Engineer: A phenylalanine stands out in a loop of our target, a PIN domain-containing protein from unclassified Euryarchaeota. The binder is a nanobody, numbered sequentially rather than by an antibody scheme.

Target: MVKLFVDANTLVSGLVFEGNERLLLDFARLGVCELVINEYVREEVREVLSRPHLGLSERERGGAMALLARCVTILEDPPAEAVGAARGRLPDKDDVPVLVGFERSGCDFLVTGDRDIREHVPKAITTRAALRRVLSDIESG

Starting binder: QVQLVESGGGLVQAGGSLRLSCAASGFTFDNYINAWYRQAPGKEREWVAAINSNDGSAKYADSVKGRFTISRDNAKNTVYLQMNSLKPEDTAVYYCYVNSRDEYWGQGTQVTVSA

Co-folded model of the target and the binder:
Amino acid sequence: MVKLFVDANTLVSGLVFEGNERLLLDFARLGVCELVINEYVREEVREVLSRPHLGLSERERGGAMALLARCVTILEDPPAEAVGAARGRLPDKDDVPVLVGFERSGCDFLVTGDRDIREHVPKAITTRAALRRVLSDIESG
Amino acid sequence: QVQLVESGGGLVQAGGSLRLSCAASGFTFDNYINAWYRQAPGKEREWVAAINSNDGSAKYADSVKGRFTISRDNAKNTVYLQMNSLKPEDTAVYYCYVNSRDEYWGQGTQVTVSA
């Protein structure tokens, strides 16, 4: 079973739209793959969904957070020392907790739309690539 | 640095059509939400439509559903708002918006729909 660490923007896209990111969430809810995040990513999702300019009602935001909880495993954040030690590995310091979280999670891949992360992290992949790996895994076994 | 540049606004008669464009640059994210907002004189800025940059999934405010279409050309890194069957109440400054890790706004483009 493919195990994927997922960034906040990918999750928000799946929670708001009915596209490829939603399909990934549905696969996780059905037990076809495992999606993993940490508390840092969960808080980012909550903050983004709370922005009034996304056109979501309070009920829709609550439903989205409930759906997220059914689709993901949530790990503790990495120690501040581990994040601090990794600050120079990525251009944006706010991406470092996601990278360190992924590396400590035992996941096969990091799913992100951030091109800078994918250029620096060999196991960082797009949503489309993640879906291809999940579908390939189903076909093999 | 992210820049958003809107174009395509103008004056049009009720029942007419306009196509707004928003060219984006400076992004390192492939997966972000583009949206259009509008603000009529004396009113708060309101959400109009949103699109997922990755696969083109879209959502619309009830007031424009069936009349407006949001779309994206990934090769040009440009999002569009096709506005059909325009009404005087659609008169507003239309703003392009990107929601990634941070929020980005365009300068706005005026749309005026005459009776």

Analyst: That is the target's Phe17. Every structure and binding outcome here is computed, not measured.

Engineer: What does S53Y+D102A do to the starting binder?

Analyst: It ranks higher and becomes the template. The start has no reliable pose, while this mutant docks with Tyr53, in CDR2, grazing the target's Ser13, Glu21 and Thr127. Ala102, in CDR3, makes no lasting contact. Shedding a negative charge may suit a site rich in acids, but neither replacement is tested alone.

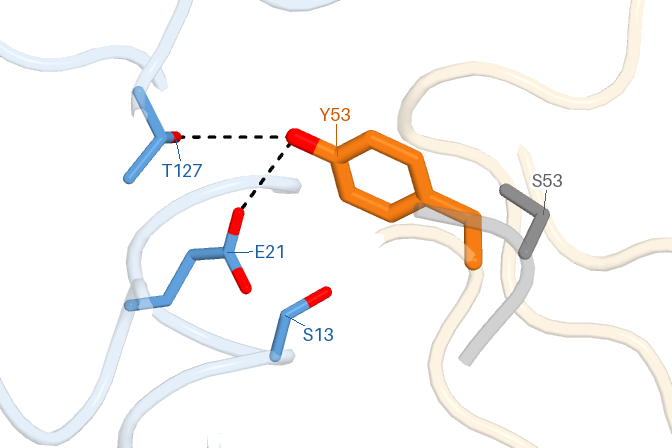
S53Y near the target's Ser13, Glu21 and Thr127, with the old side chain gray, the new one orange and target residues blue. In every panel, a dashed line is a polar contact in that particular model; the text goes by what most predictions agree on, which may be fewer bonds.

Engineer: And S57R, also in CDR2?

Analyst: Computed binding goes down sharply. The binder's Ser57 lightly touches the target's Phe17, Glu18 and Gly19, and with arginine there is no dependable pose. Despite the nearby acid, the long side chain may be too bulky against this loop.

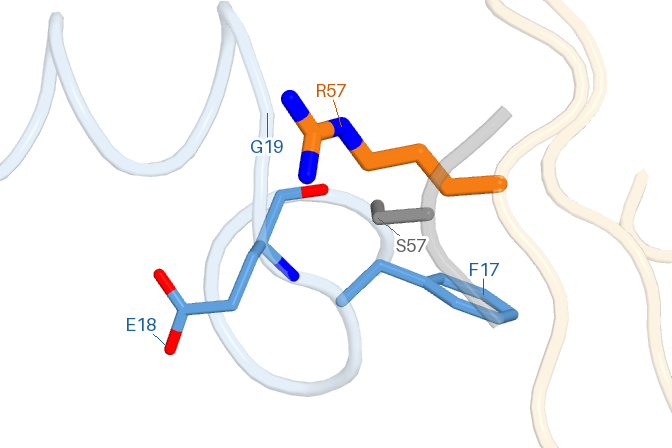
S57R with the target's Phe17, Glu18 and Gly19.

Engineer: How does D30E+D55S fare?

Analyst: It ranks far lower, with no settled pose. The binder's Asp30, in CDR1, only brushes the target's Gly113 and Arg118, whereas its Asp55 rests on Gly19 and hydrogen-bonds to the Asn20 backbone. Serine may be too short to keep that bond, though Glu30 could also contribute.

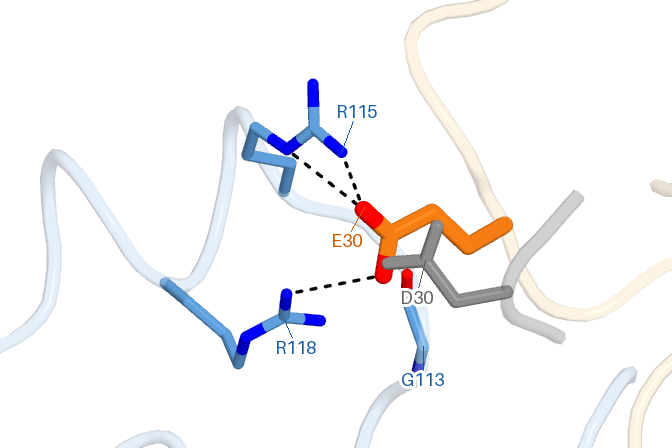
D30E with the target's Gly113, Arg115 and Arg118.

Engineer: What about I33S+N52T+R101V?

Analyst: Predicted affinity decreases greatly, and the docking becomes uncertain. In the template, Ile33 and Asn52 lie against the target's Phe17, and Asn52 hydrogen-bonds to Glu21. Arg101, in CDR3, forms salt bridges with the target's Glu44, Asp92 and Asp95. Valine cannot pair with those acids, and serine offers the ring less nonpolar surface, so there are several plausible causes.

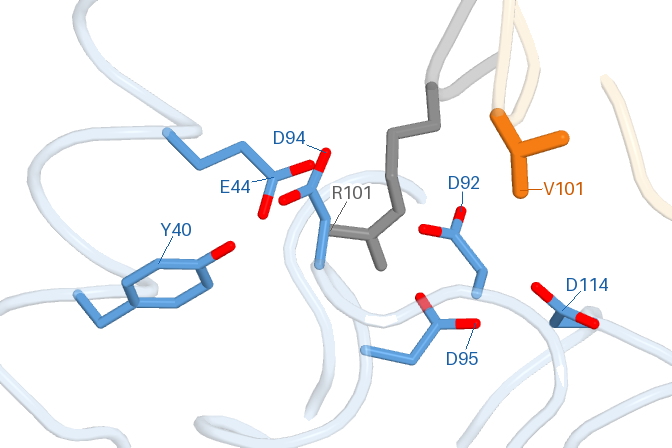
R101V, laid onto the template's pose, with the target's Tyr40, Glu44, Asp92, Asp94, Asp95 and Asp114.

Engineer: Take I51F+D55H+A58I+S100L.

Analyst: That mutant ranks much worse and lacks a credible pose. The binder's Ile51 and Ala58 skim the target's Phe17, and its Ser100 skims Arg51. All the replacements add bulk, which may crowd the interface, and Asp55's bond to the target's Asn20 is again at stake.

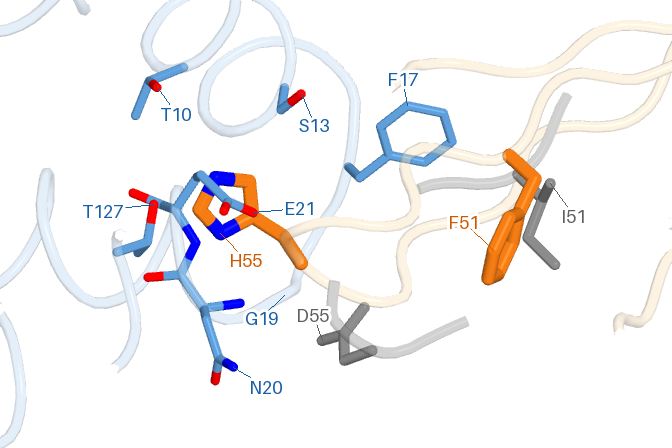
D55H and I51F, laid onto the template's pose, with target residues including Phe17, Gly19, Asn20 and Glu21.

Engineer: And I33V+K59W+Y97G+S100N?

Analyst: It is predicted to impair binding severely, leaving no clear pose. The template's Ile33 meets the target's Phe17, Lys59 lies along Val16 and Phe17, and Tyr97 leans on His53. Glycine removes that ring entirely, and tryptophan may not fit where flexible lysine does. Their effects cannot be separated from those of Val33 and Asn100.

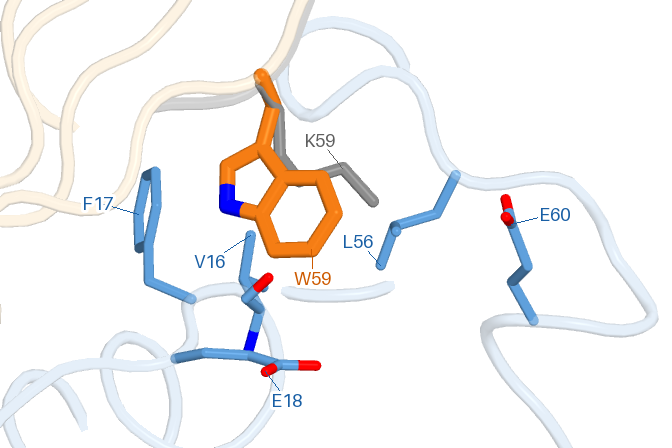
K59W, laid onto the template's pose, with target residues including Val16, Phe17 and Glu18.

Engineer: What happens with A50P alone?

Analyst: Computed binding goes down steeply. The binder's Ala50 sits against the target's Phe17, and the mutant finds no trustworthy pose. Proline restricts the backbone and lacks an amide hydrogen, so it probably distorts the strand supporting that contact.

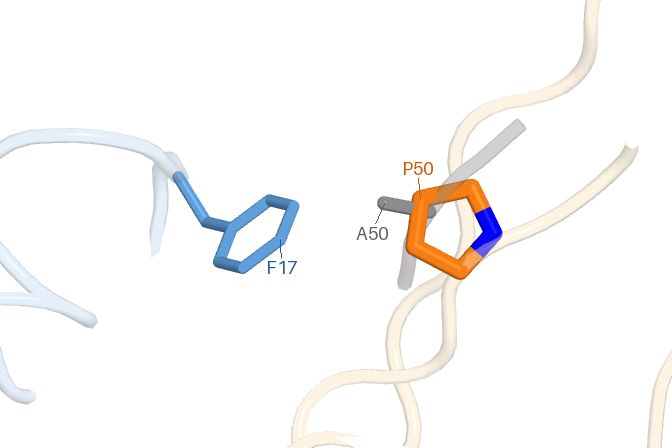
A50P beside the target's Phe17.

Engineer: How about N31P+N54A+R101H+E103P?

Analyst: This ranks far lower, without a reliable pose. In the template, Asn31 rests on the target's Gly113, Asn54 hydrogen-bonds to Glu21, and Glu103 lies on Arg51 while bonding to His53. Histidine is shorter than Arg101 and mostly uncharged, so it probably cannot bridge the acids. The prolines may also bend their loops.

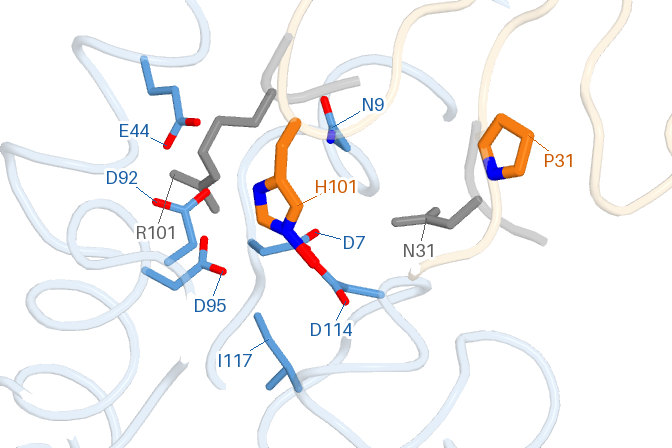
R101H and N31P with target residues including Asn9, Glu44, Asp92, Asp95 and Asp114.

Engineer: What does T28L do in CDR1?

Analyst: Predicted affinity is essentially unchanged. The binder's Thr28 grazes the target's Arg115, and leucine sits against it more fully. The extra contact brings no evident benefit, so the template keeps threonine.

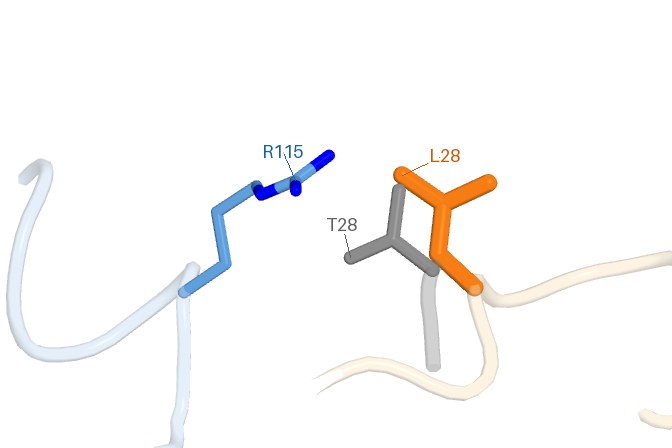
T28L beside the target's Arg115.

Engineer: And T28S+N52R+N54D+E103Y?

Analyst: It ranks much worse, and its placement is unresolved. Arginine may be too large for Asn52's spot by the target's Phe17 and Glu21. The mutant also alters Asn54's bond to Glu21, Glu103's bond to His53 and Thr28's light touch on Arg115, so no single replacement can be blamed.

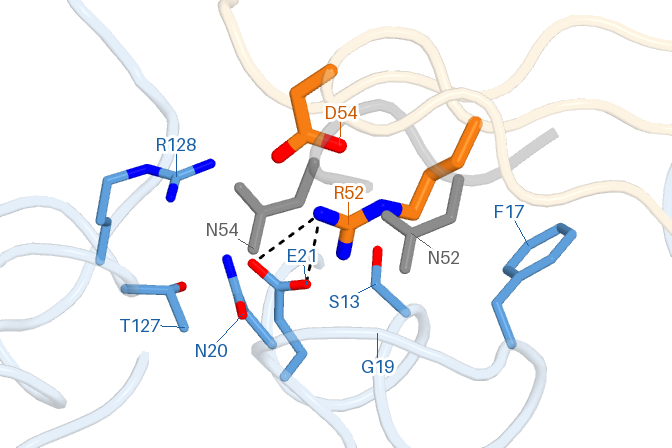
N52R and N54D with target residues including Ser13, Phe17, Asn20, Glu21 and Arg128.

Engineer: What comes of N31Y+N52S+A58L+R101G?

Analyst: Predicted affinity decreases markedly, with no convincing pose. Glycine forfeits Arg101's salt bridges, and serine may not reach the target's Glu21 as Asn52 does. Meanwhile, larger side chains replace the binder's Asn31, next to Gly113, and Ala58, next to Phe17.

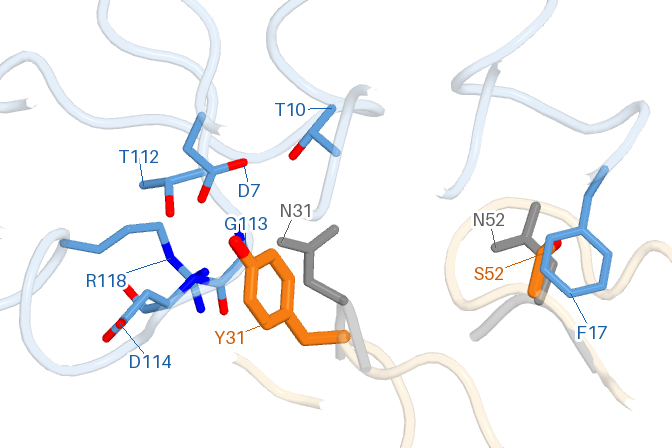
N31Y and N52S, laid onto the template's pose, with target residues including Thr10, Phe17, Gly113 and Asp114.

Engineer: How does I51V+Y97F compare?

Analyst: It ranks about level with the template, which stays. Val51 still brushes the target's Phe17, and Phe97 still leans on His53, suggesting that the tyrosine hydroxyl is dispensable here. Hydrogen bonds appear from the binder's Tyr37, Tyr53 and Asn99 to the target's Pro52 backbone, Thr10 and His53, respectively, without a net gain.

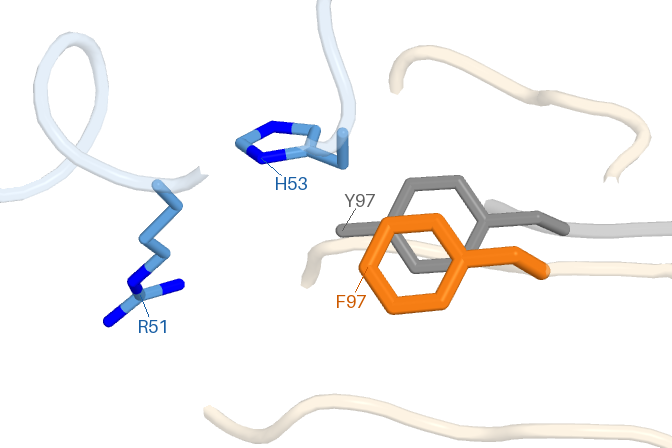
Y97F with the target's Arg51 and His53.

Engineer: What about F29N+A58M+N99T?

Analyst: Computed binding goes up, and this becomes the template. The binder's Phe29 has no stable target contact, whereas Asn29 lightly meets Asn9, Gly113, Asp114 and Arg115, a patch that may suit a polar side chain. Thr99 keeps Asn99's hydrogen bond to the target's Arg51. Met58 skims Phe17 as alanine does, and the binder's Ser57 now settles against that ring. The credit belongs to the set.

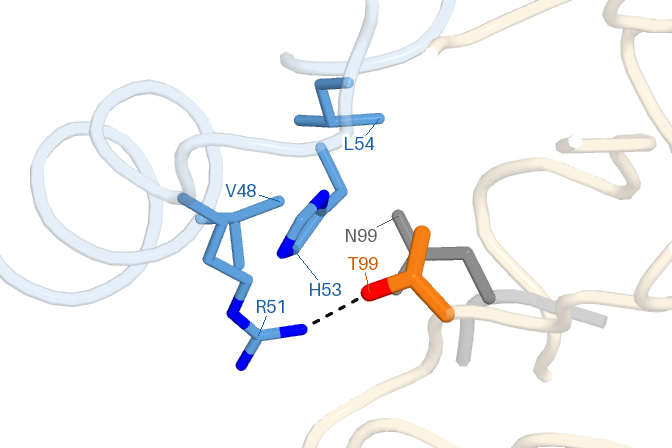
N99T with the target's Val48, Arg51, His53 and Leu54.

Engineer: And N34R+N54D+S100G+E103M?

Analyst: It ranks far higher and takes over as the template. Gly100 makes a backbone hydrogen bond to the target's Arg51, which Ser100 only grazes, perhaps because glycine lets CDR3 turn more freely. Met103 lies on Arg51 as glutamate does, and position 34 stays out of steady contact. Asp54 trades a hydrogen bond to the target's Glu21 for a close like charge, so it may be merely tolerated. In CDR1, Phe27's backbone gains a bond to Arg115, Asn29 settles on Gly113, and Asn31 on Thr10.

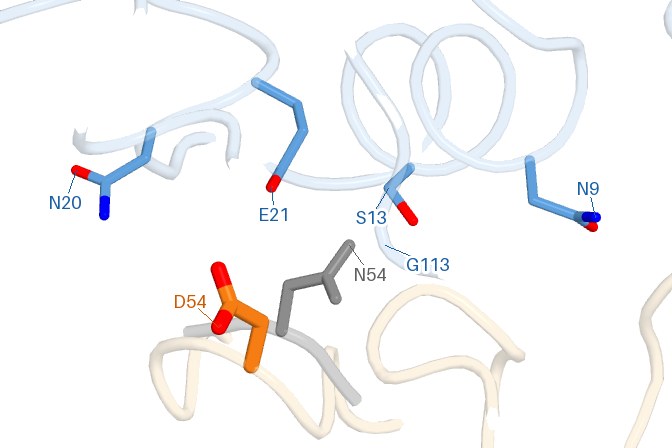
N54D with target residues including Ser13, Asn20 and Glu21.

Engineer: What does Y97F+G100L+R101Y+A102V do?

Analyst: It is predicted to impair binding heavily, and no firm pose remains. Tyrosine lacks Arg101's charge, and leucine may disturb Gly100's backbone bond to the target's Arg51. Ala102 only brushes that arginine, and Phe97, at the His53 contact, is tolerated in I51V+Y97F, so those replacements are weaker suspects.

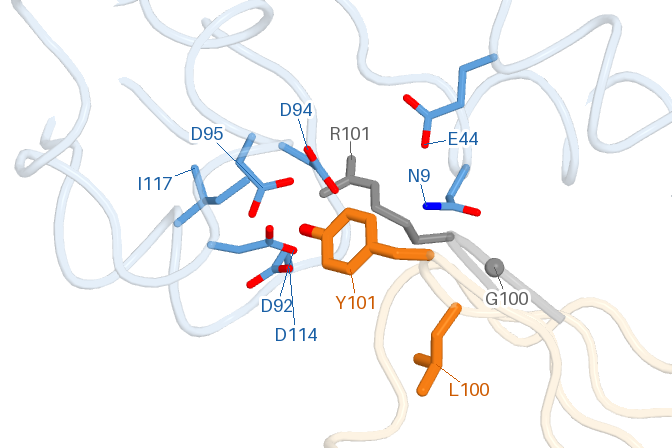
R101Y and G100L, laid onto the template's pose, with target residues including Glu44, Asp92, Asp94 and Asp95.

Engineer: And G56Y, in CDR2?

Analyst: Predicted affinity increases greatly, and the replacement is kept. Neither glycine nor tyrosine holds a steady target contact, so direct contacts do not explain it. The effect may be indirect, since CDR1 shifts. Asn29 gains a hydrogen bond to the target's Asp114, while Asn31 bonds through its backbone to Asn9 and rests on Gly113. The binder's Phe27 and Thr28 lose their backbone bonds to Arg115, and Thr28 leaves Asp116.

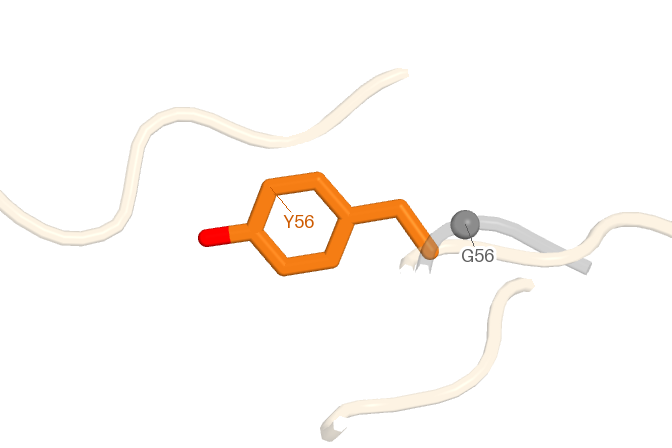
G56Y, with no target residue close enough to be drawn.

Engineer: Which design comes out best overall?

Analyst: The one carrying F29N+N34R+S53Y+N54D+G56Y+A58M+N99T+S100G+D102A+E103M. It ranks far higher than the start and has a confidently modelled interface.

Final binder: QVQLVESGGGLVQAGGSLRLSCAASGFTNDNYIRAWYRQAPGKEREWVAAINYDDYSMKYADSVKGRFTISRDNAKNTVYLQMNSLKPEDTAVYYCYVTGRAMYWGQGTQVTVSA

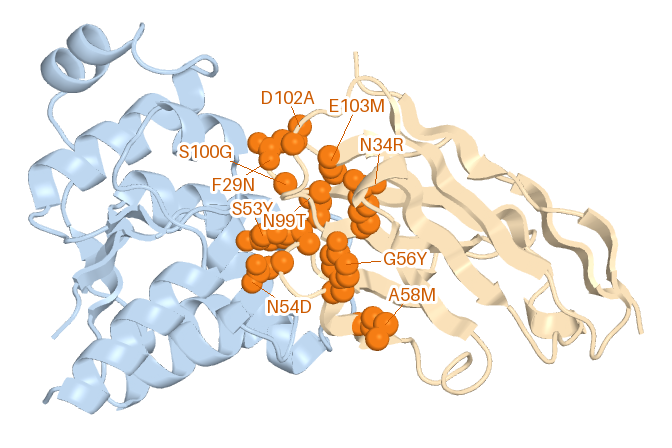
The final complex, with the target pale blue, the binder pale orange and side chains that differ from the start as orange spheres.

Engineer: So what does this target want from a binder?

Analyst: The predictions favor enclosing its Phe17 with the binder's Ile33, Ala50, Asn52, Ser57 and Lys59, and offering Arg101 to its Glu44, Asp92 and Asp95. Short polar side chains at binder positions 52, 54 and 55 supply hydrogen bonds around the target's Ser13, Asn20 and Glu21, while Asn29 and Asn31 meet its Gly113 and Asp114.

The target's loop from Arg51 to Gly55 takes hydrogen bonds from the binder's Thr99 and Gly100, and packing from Tyr97, Met103 and the framework's Tyr37, Trp47 and Trp105. Tyrosine is favored at binder position 56, despite making no steady contact.

The clearest things to avoid are proline at binder position 50 and arginine at 57. Every mutant replacing Ile33, Asn52, Asp55 or Arg101 also ranks far lower, although always alongside other replacements, so the predictions favor keeping those residues without isolating what each contributes.